# Minibinder designs against a Bacillaceae glutaredoxin family protein

Target, a glutaredoxin family protein from Bacillaceae: MLLLYTIEGCSQCHKVKGRLNSLSLPFIERNILKHKSLAAELQAINGEVVIPALRADNKIFTGCQLNKILKDENVHELHLYVDGC

Starting binder: SNNESEEEKRELELLISIIETVIAKLKKEIFIIARKIIRAAEKGDDERAIKLYRKFIDKKKNLKRKIALLKKYKRELRELNN

Computed backbone of the complex, before any changes:
């Protein structure tokens, strides 16, 4: 299952959502300013609060790593997280 | 319990810090866009000026929402400290 940590009005978040939708990759959006615990949750997992952040099970992709995993040559790895779990 | 209240306090403090950073960034972006609108209008590039003006309005709306959210969470933190 894919989780996307976002902030409302973030242009990079909008781009990532558009990319995931175009790839037909279902995800759950987690707006970190709407729920008190989400920023702390992200900080605990990633060591810092960086937005957007894409979480796939125990892996987290931010910044350059997020851009890399969303490229055509790498995106097949994300499909593994949406099948059956 | 006192541990649950301290955890909520830490969560609010982190959240407030993030919102303050977002507000500061939005203010800088709004200032930059305002200057770009002026330059586009001076060049007679009306299509670009209109697009930039739409972005400017959207960012100001976003800024207002973030300021309101900051005030809400600061009030909640004050209530926990009482």
């Amino acid at each position: 299952m894919l989780l996307l940590y976002t902030i409302e009005g973030c242009s990079q978040c909008h781009k990532v959502k558009g990319r995931l939708n175009s790839l037909s990759l279902p995800f759950i959006e987690r707006n970190i300013l709407k729920h008190k615990s989400l920023a702390a949750e992200l900080q605990a997992i990633n060591g810092e609060v960086v937005i957007p952040a894409l979480r796939a099970d125990n892996k987290i992709f931010t910044g350059c790593q997020l851009n890399k995993i969303l490229k055509d040559e790498n995106v097949h790895e994300l499909h593994l997280y949406v099948d059956g779990c | 319990s006192n541990n649950e209240s301290e955890e909520e306090k830490r969560e609010l403090e982190l959240l407030i810090s993030i919102i303050e950073t977002v507000i500061a960034k939005l203010k800088k972006e709004i200032f930059i866009i305002a200057r770009k609108i002026i330059r586009a209008a001076e060049k007679g590039d009306d299509e670009r000026a209109i697009k930039l003006y739409r972005k400017f309005i959207d960012k100001k709306k976003n800024l207002k929402r973030k300021i309101a959210l900051l005030k809400k969470y600061k009030r909640e933190l004050r209530e926990l400290n009482n």

All structures and binding outcomes below were predicted by computation, and none came from an assay.

## The target's G9 loop and neighbouring helix

Design 1 introduced T21R/L26F/K51R at binder positions that had no stable contact with the target. Judged against the starting binder, it conferred improved predicted binding and became the working design. F26, on the first helix, packed on target G9, while R21 and R51 made no lasting contact. Binder V22 also reached target I7 and binder K59 hydrogen-bonded to the target G9 backbone, although binder K66 lost its salt bridge to target E8. A flat ring suits the exposed backbone of a glycine, but its contribution was not isolated.

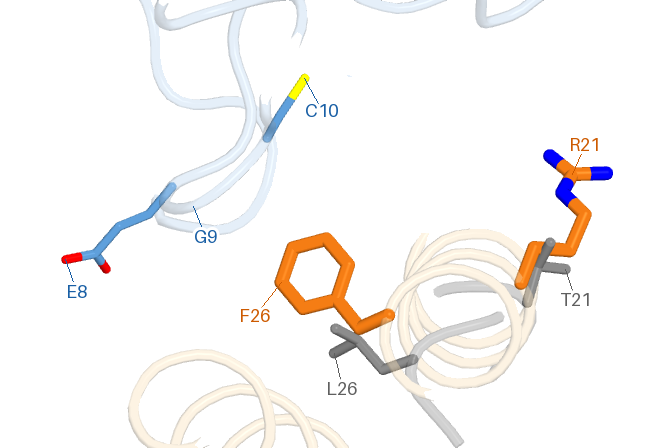
L26F and T21R near target E8, G9 and C10, with old side chains in gray, new ones in orange and target residues in blue. Here and below, any dashes link polar atoms that lie close in one sampled model; some don't hold up in repeat predictions, and the text doesn't count them.

Design 2 carried L14S/K59S. Binder L14 had rested on target A39, A40 and Q43, and K59, on the second helix, had hydrogen-bonded to target S11 and the G9 backbone. Our model estimated that the pair sharply diminished binding. No reliable pose emerged, perhaps because serine was too short to cover the alanines or reach the loop.

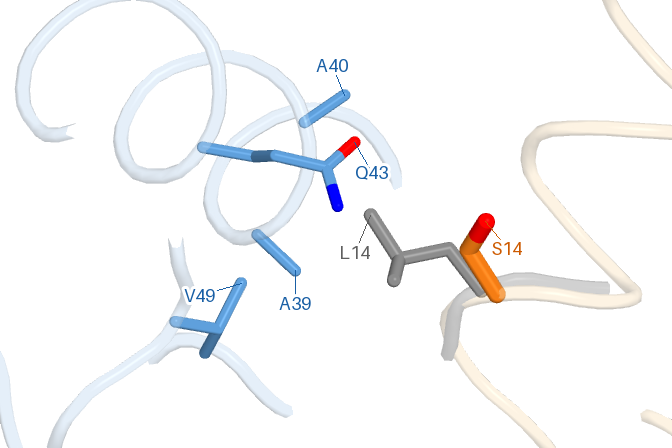
L14S, overlaid on the earlier pose, beside target A39, A40, Q43 and V49.

Design 3 combined E8Y/L15N/V22A. Binder E8 had formed a salt bridge with target K36, L15 had packed on target L33 and K36, and V22 on target I7. The predicted consequence was greatly weakened binding. The binder could not be placed with confidence, plausibly because it had lost a charge pair and nonpolar surface together.

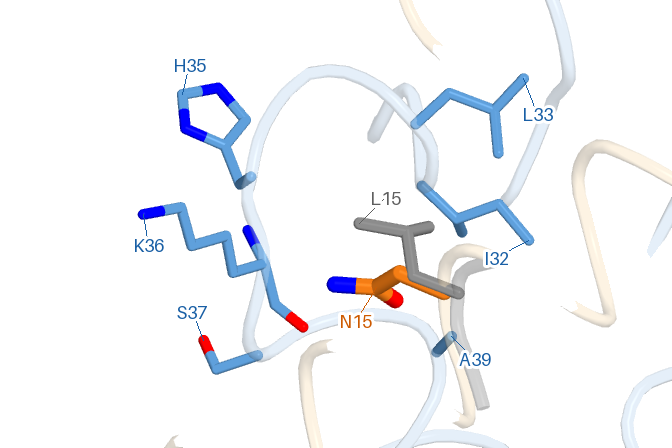
L15N, overlaid on the earlier pose, near target I32, L33 and K36.

Design 4 introduced I33R/N62H. Binder I33 had made no consistent contact, and N62 had lain against target G9. Relative to the working design, the pair conferred improved predicted binding and was carried forward. H62 packed on both target E8 and G9, whereas R33 remained unengaged. The broader ring may have covered the loop better than the amide had.

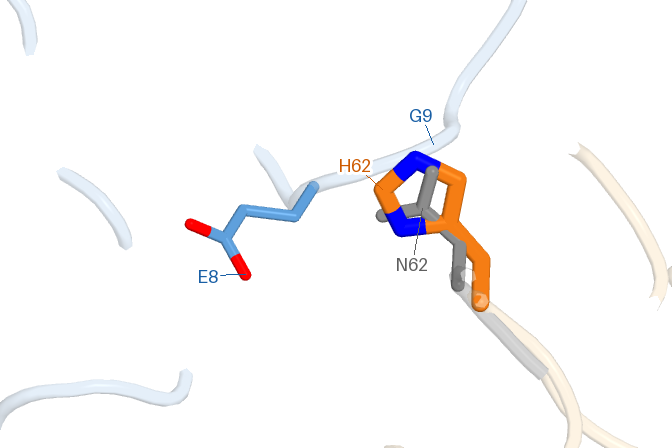
N62H beside target E8 and G9.

## The surface around target L33, K36 and V49

Design 5 carried L15V/I19A/K66A. All three original binder residues had packed on target L33, with L15 also touching target K36 and K66 hydrogen-bonding to the target E8 backbone. Our model estimated that the mutations boosted binding, and they were retained. V15 kept the leucine's partners, A19 only grazed target L33, and A66 had no stable contact. Binder Y73 gained a hydrogen bond to the target K34 backbone and binder E8 packed on target K36, while binder K59 lost its bond to target S11. Less bulk around target L33 may have let the helices settle more favorably.

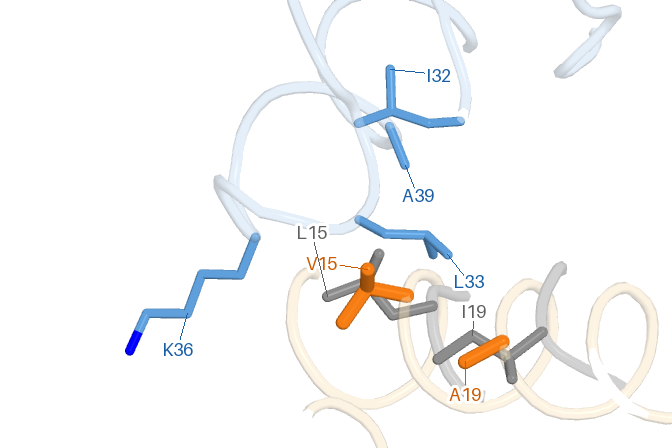
L15V and I19A near target I32, L33 and K36.

Design 6 introduced V15Q/K59R. Binder V15 had packed on target L33 and K36, and K59 had bonded to the target G9 backbone. The computed consequence was weakened binding. R59 kept that bond, and Q15 added hydrogen bonds to the target I32 and L33 backbone. However, binder L14 lost target A40, binder I18 lost target I32, and binder E11 shifted from target S37 to A40. The new bonds may not have repaid the cost of burying an amide and disturbing its neighbours.

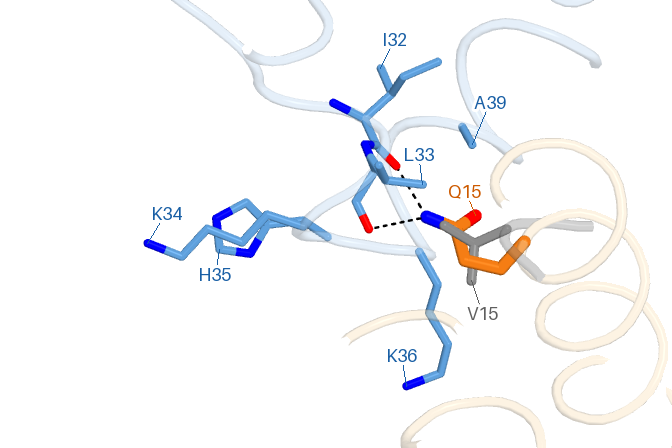
V15Q beside target I32, L33 and K36.

Design 7 paired L14H/K59R, replacing the binder leucine on target A39, A40, Q43 and V49 and the lysine bonded to target G9. Against the working design, it conferred essentially no change in predicted binding and was not adopted. H14 touched only target A39, and binder I18 lost target V49. R59 kept the backbone bond and packed on target G9, binder H62 and R65 gained contacts with target E8, and binder Y73 bonded to the target H35 backbone. These gains may have offset the losses.

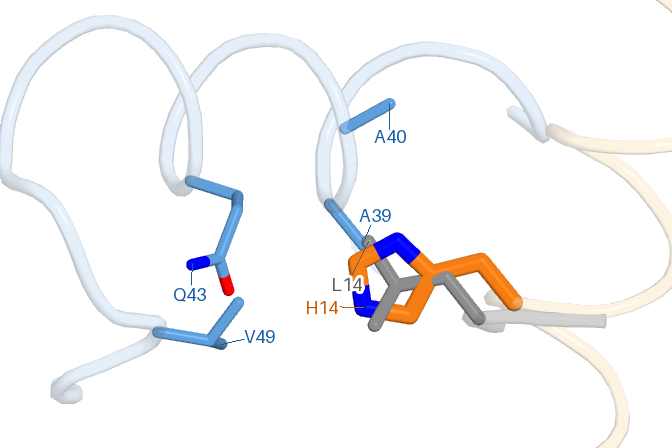
L14H near target A39, A40, Q43 and V49.

Design 8 carried E11D/I18V. Binder E11 had touched target S37, and I18 had packed on target I32 and V49. Our model estimated that the pair did not appreciably change binding, so the working design stood. D11 still met target S37, and V18 lay on target L33 and V49. Both mutations shortened a side chain while keeping its chemistry, which probably explained the tolerance.

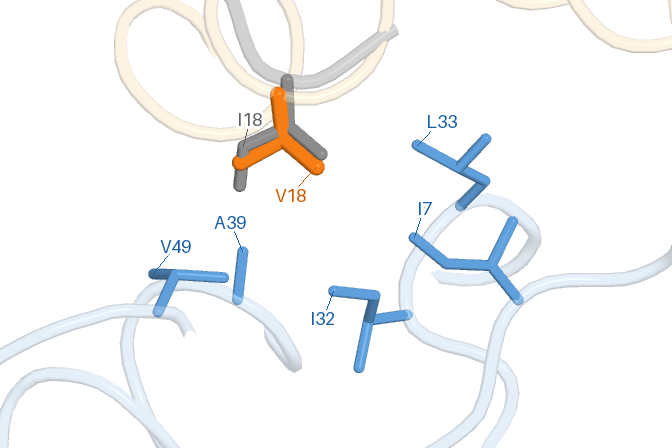
I18V near target I32, L33 and V49.

Design 9 combined L12N/I18V, where binder L12 had packed on target K36 and I18 on target I32 and V49. The predicted consequence was strengthened binding, and this became the working design. N12 both packed on and hydrogen-bonded to target K36, while V18 kept target V49. Binder E11 gained target K36 and A40, and binder R21 bonded to the target V49 backbone. Because I18V had appeared in the neutral design 8, L12N was the likelier contributor: an amide can accept a hydrogen bond from lysine, which leucine cannot.

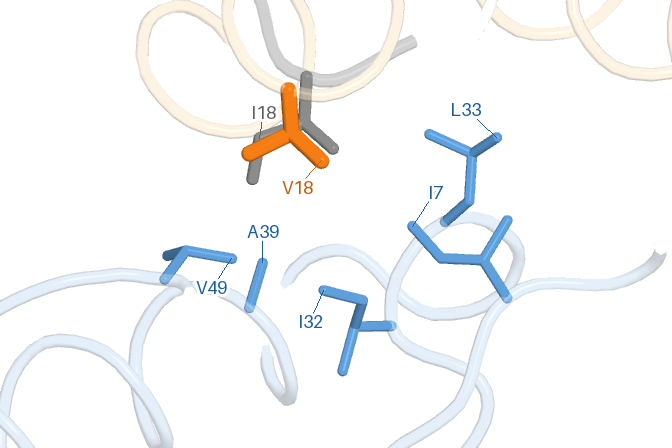
I18V in design 9, near target I32, L33 and V49.

Design 10 introduced V18L/L69D/E76Q. Binder V18 had packed on target V49, L69 on target L33, and E76 had formed a salt bridge with target K36. Compared with the working design, it conferred diminished predicted binding. L18 added target I32, but D69 scarcely reached target L33, and Q76 offered target K36 only a neutral hydrogen bond. Binder E11, V15 and Y73 also lost contacts. Placing a charge beside the target leucine and removing one beside the lysine were both plausible costs.

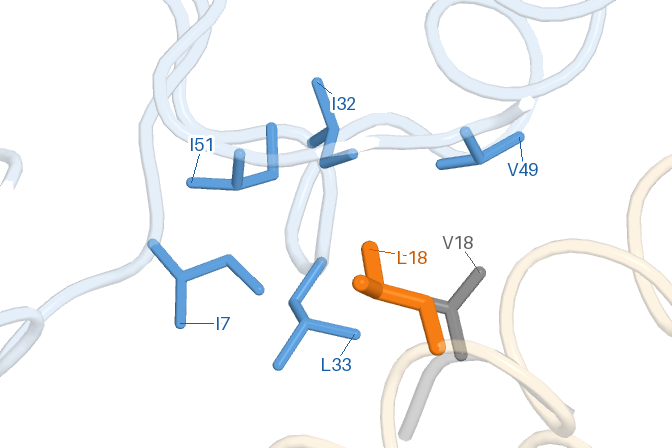
V18L near target I32, L33 and V49.

## The interface rim and its adjoining core

Design 11 carried K25M/K59Q. Binder K25 had no regular partner, while K59 in the working design bonded to target S11 and the G9 backbone. Our model estimated that binding was about unchanged, and neither mutation was kept. Neither M25 nor Q59 made a stable contact, suggesting that the lysine's hydrogen bonds were worth little, perhaps because water competed for them.

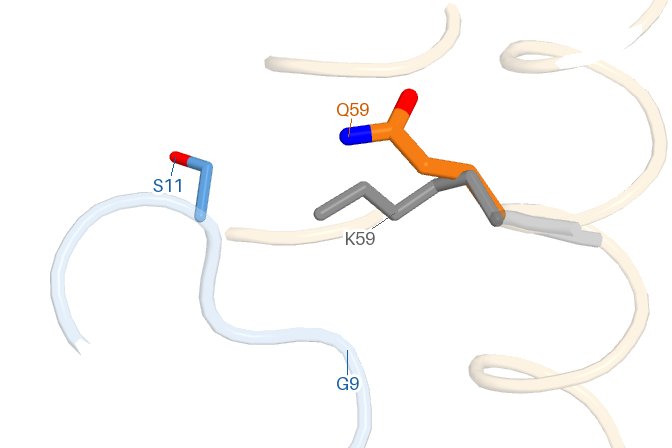
K59Q near target G9 and S11.

Design 12 introduced R21Y/A66L. Binder R21 had bonded to the target V49 backbone, and A66 had only brushed target L33. The computed consequence was weakened binding. Y21 made no lasting contact, and L66 engaged the target no better than alanine. Binder E11 lost target A40, and binder Y73 lost its bond to the target K34 backbone. The missing arginine bond, renewed bulk near target L33, or both may have been responsible.

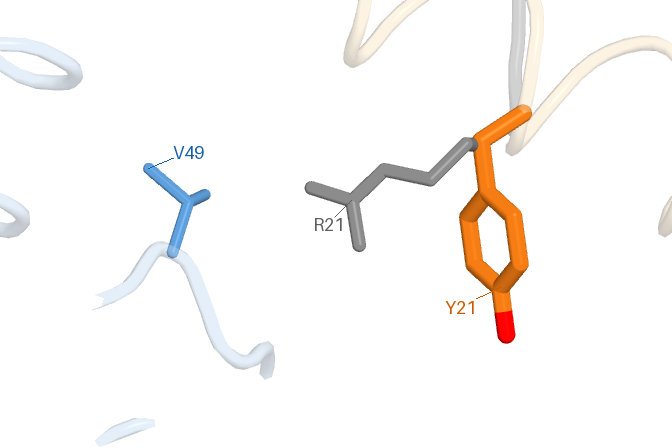
R21Y near target V49.

Design 13 combined K9I/E11D/K59Q. Binder K9 had been unengaged, E11 had packed on target K36, S37 and A40, and K59 had bonded to target G9 and S11. Judged against the working design, it conferred no clear change in predicted binding and was set aside. I9 found no partner, D11 only skimmed target K36 and A40, and Q59 kept the target G9 bond. Close packing by binder residue 11 thus seemed dispensable, at least while it remained acidic.

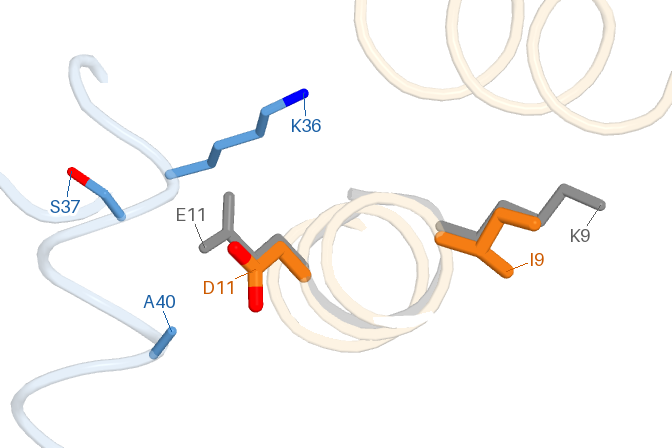
E11D and K9I, with target K36, S37 and A40.

Design 14 carried E11R/V15L/R33L. Binder E11 had lain on target K36, S37 and A40, V15 on target L33 and K36, and R33 had grazed target S11. Our model estimated that the mutations severely diminished binding. R11 retained only target K36, L15 kept the valine's partners, and binder L33 made no stable contact. Binder E8 lost its packing on target K36, and binder Y73 its bond to target K34. Repulsion between arginine and the target lysine was a likely cause, possibly compounded by the bulkier residue 15.

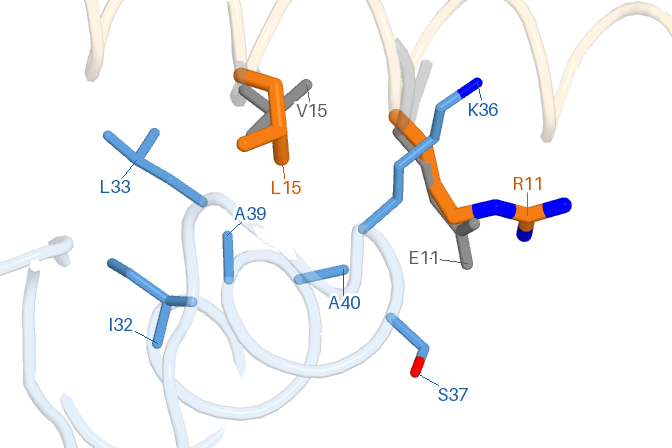
V15L and E11R near target L33, K36, S37 and A40.

Design 15 paired K43A/K59Q. Binder K43 had no consistent contact, and K59 had bonded to target G9 and S11. The predicted consequence was preserved binding, leaving the working design in place. A43 stayed unengaged and Q59 bonded to the target G9 backbone, while binder E8 lost its packing on target K36. Once more, the charge at binder position 59 appeared unnecessary.

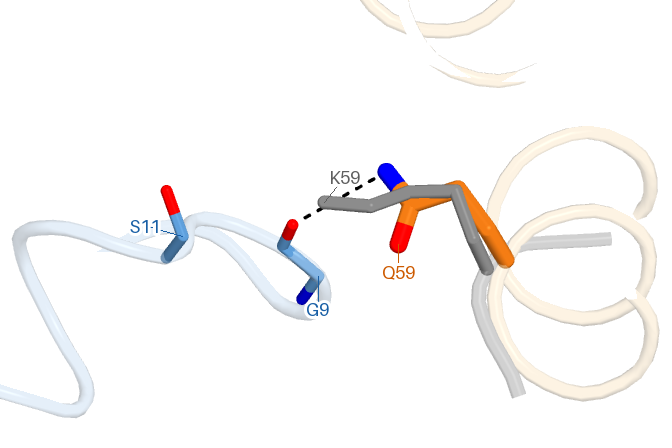
K59Q in design 15, beside target G9 and S11.

Design 16 introduced V15M/H62Q/Y73Q. Binder V15 and Y73 had packed on target L33 and K36, Y73 had also bonded to the target L33 and K34 backbone, and H62 had covered target E8 and G9. Relative to the working design, it conferred greatly diminished predicted binding. M15 kept the valine's partners, but Q62 and Q73 made only marginal contact with target G9 and K36, respectively. Binder E8 and E11 also lost packing. Removing the rings probably mattered, although the mutations were not separated.

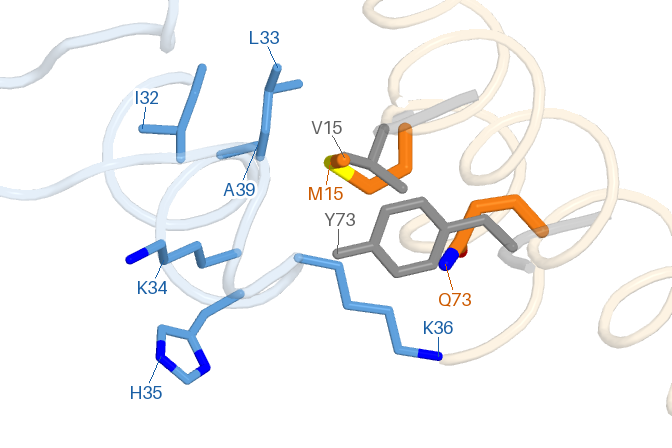
V15M and Y73Q near target L33, K34 and K36.

## The complete interface

Design 9 was the best overall and was predicted to bind far better than the starting binder, with a confidently modelled interface. It carried L12N/L15V/I18V/I19A/T21R/L26F/I33R/K51R/N62H/K66A.

Final binder: SNNESEEEKRENELVISVAERVIAKFKKEIFIRARKIIRAAEKGDDERAIRLYRKFIDKKKHLKRAIALLKKYKRELRELNN

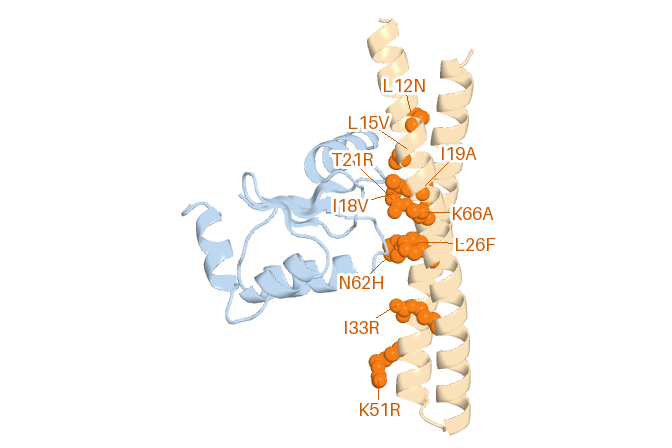
The final complex, with the target in pale blue, the binder in pale orange and side chains that differ from the start as orange spheres.

Because mutations came in groups, preferences at single positions remained inferences. The predictions favored surrounding target K36 with acidic or hydrogen-bonding partners: binder E8, N12, E76, and glutamate or aspartate at 11. Around target L33, they favored a compact valine at binder position 15, alanines at 19 and 66, nonpolar L69, and Y73, which combined packing with backbone hydrogen bonds.

At the target's I7–G9 loop, the favored binder offered V22 and the rings of F26 and H62, with R65 pairing with target E8. Binder L14 covered target A39 and A40, though histidine was tolerated in one combination, while V18 and R21 engaged target V49. Binder position 59 accepted lysine, arginine or glutamine.

The predictions disfavored designs that put a positive charge at binder position 11, reintroduced bulk or added polarity at 15, placed an acid at 69, stripped the rings from 62 and 73, or shortened both 14 and 59 to serine.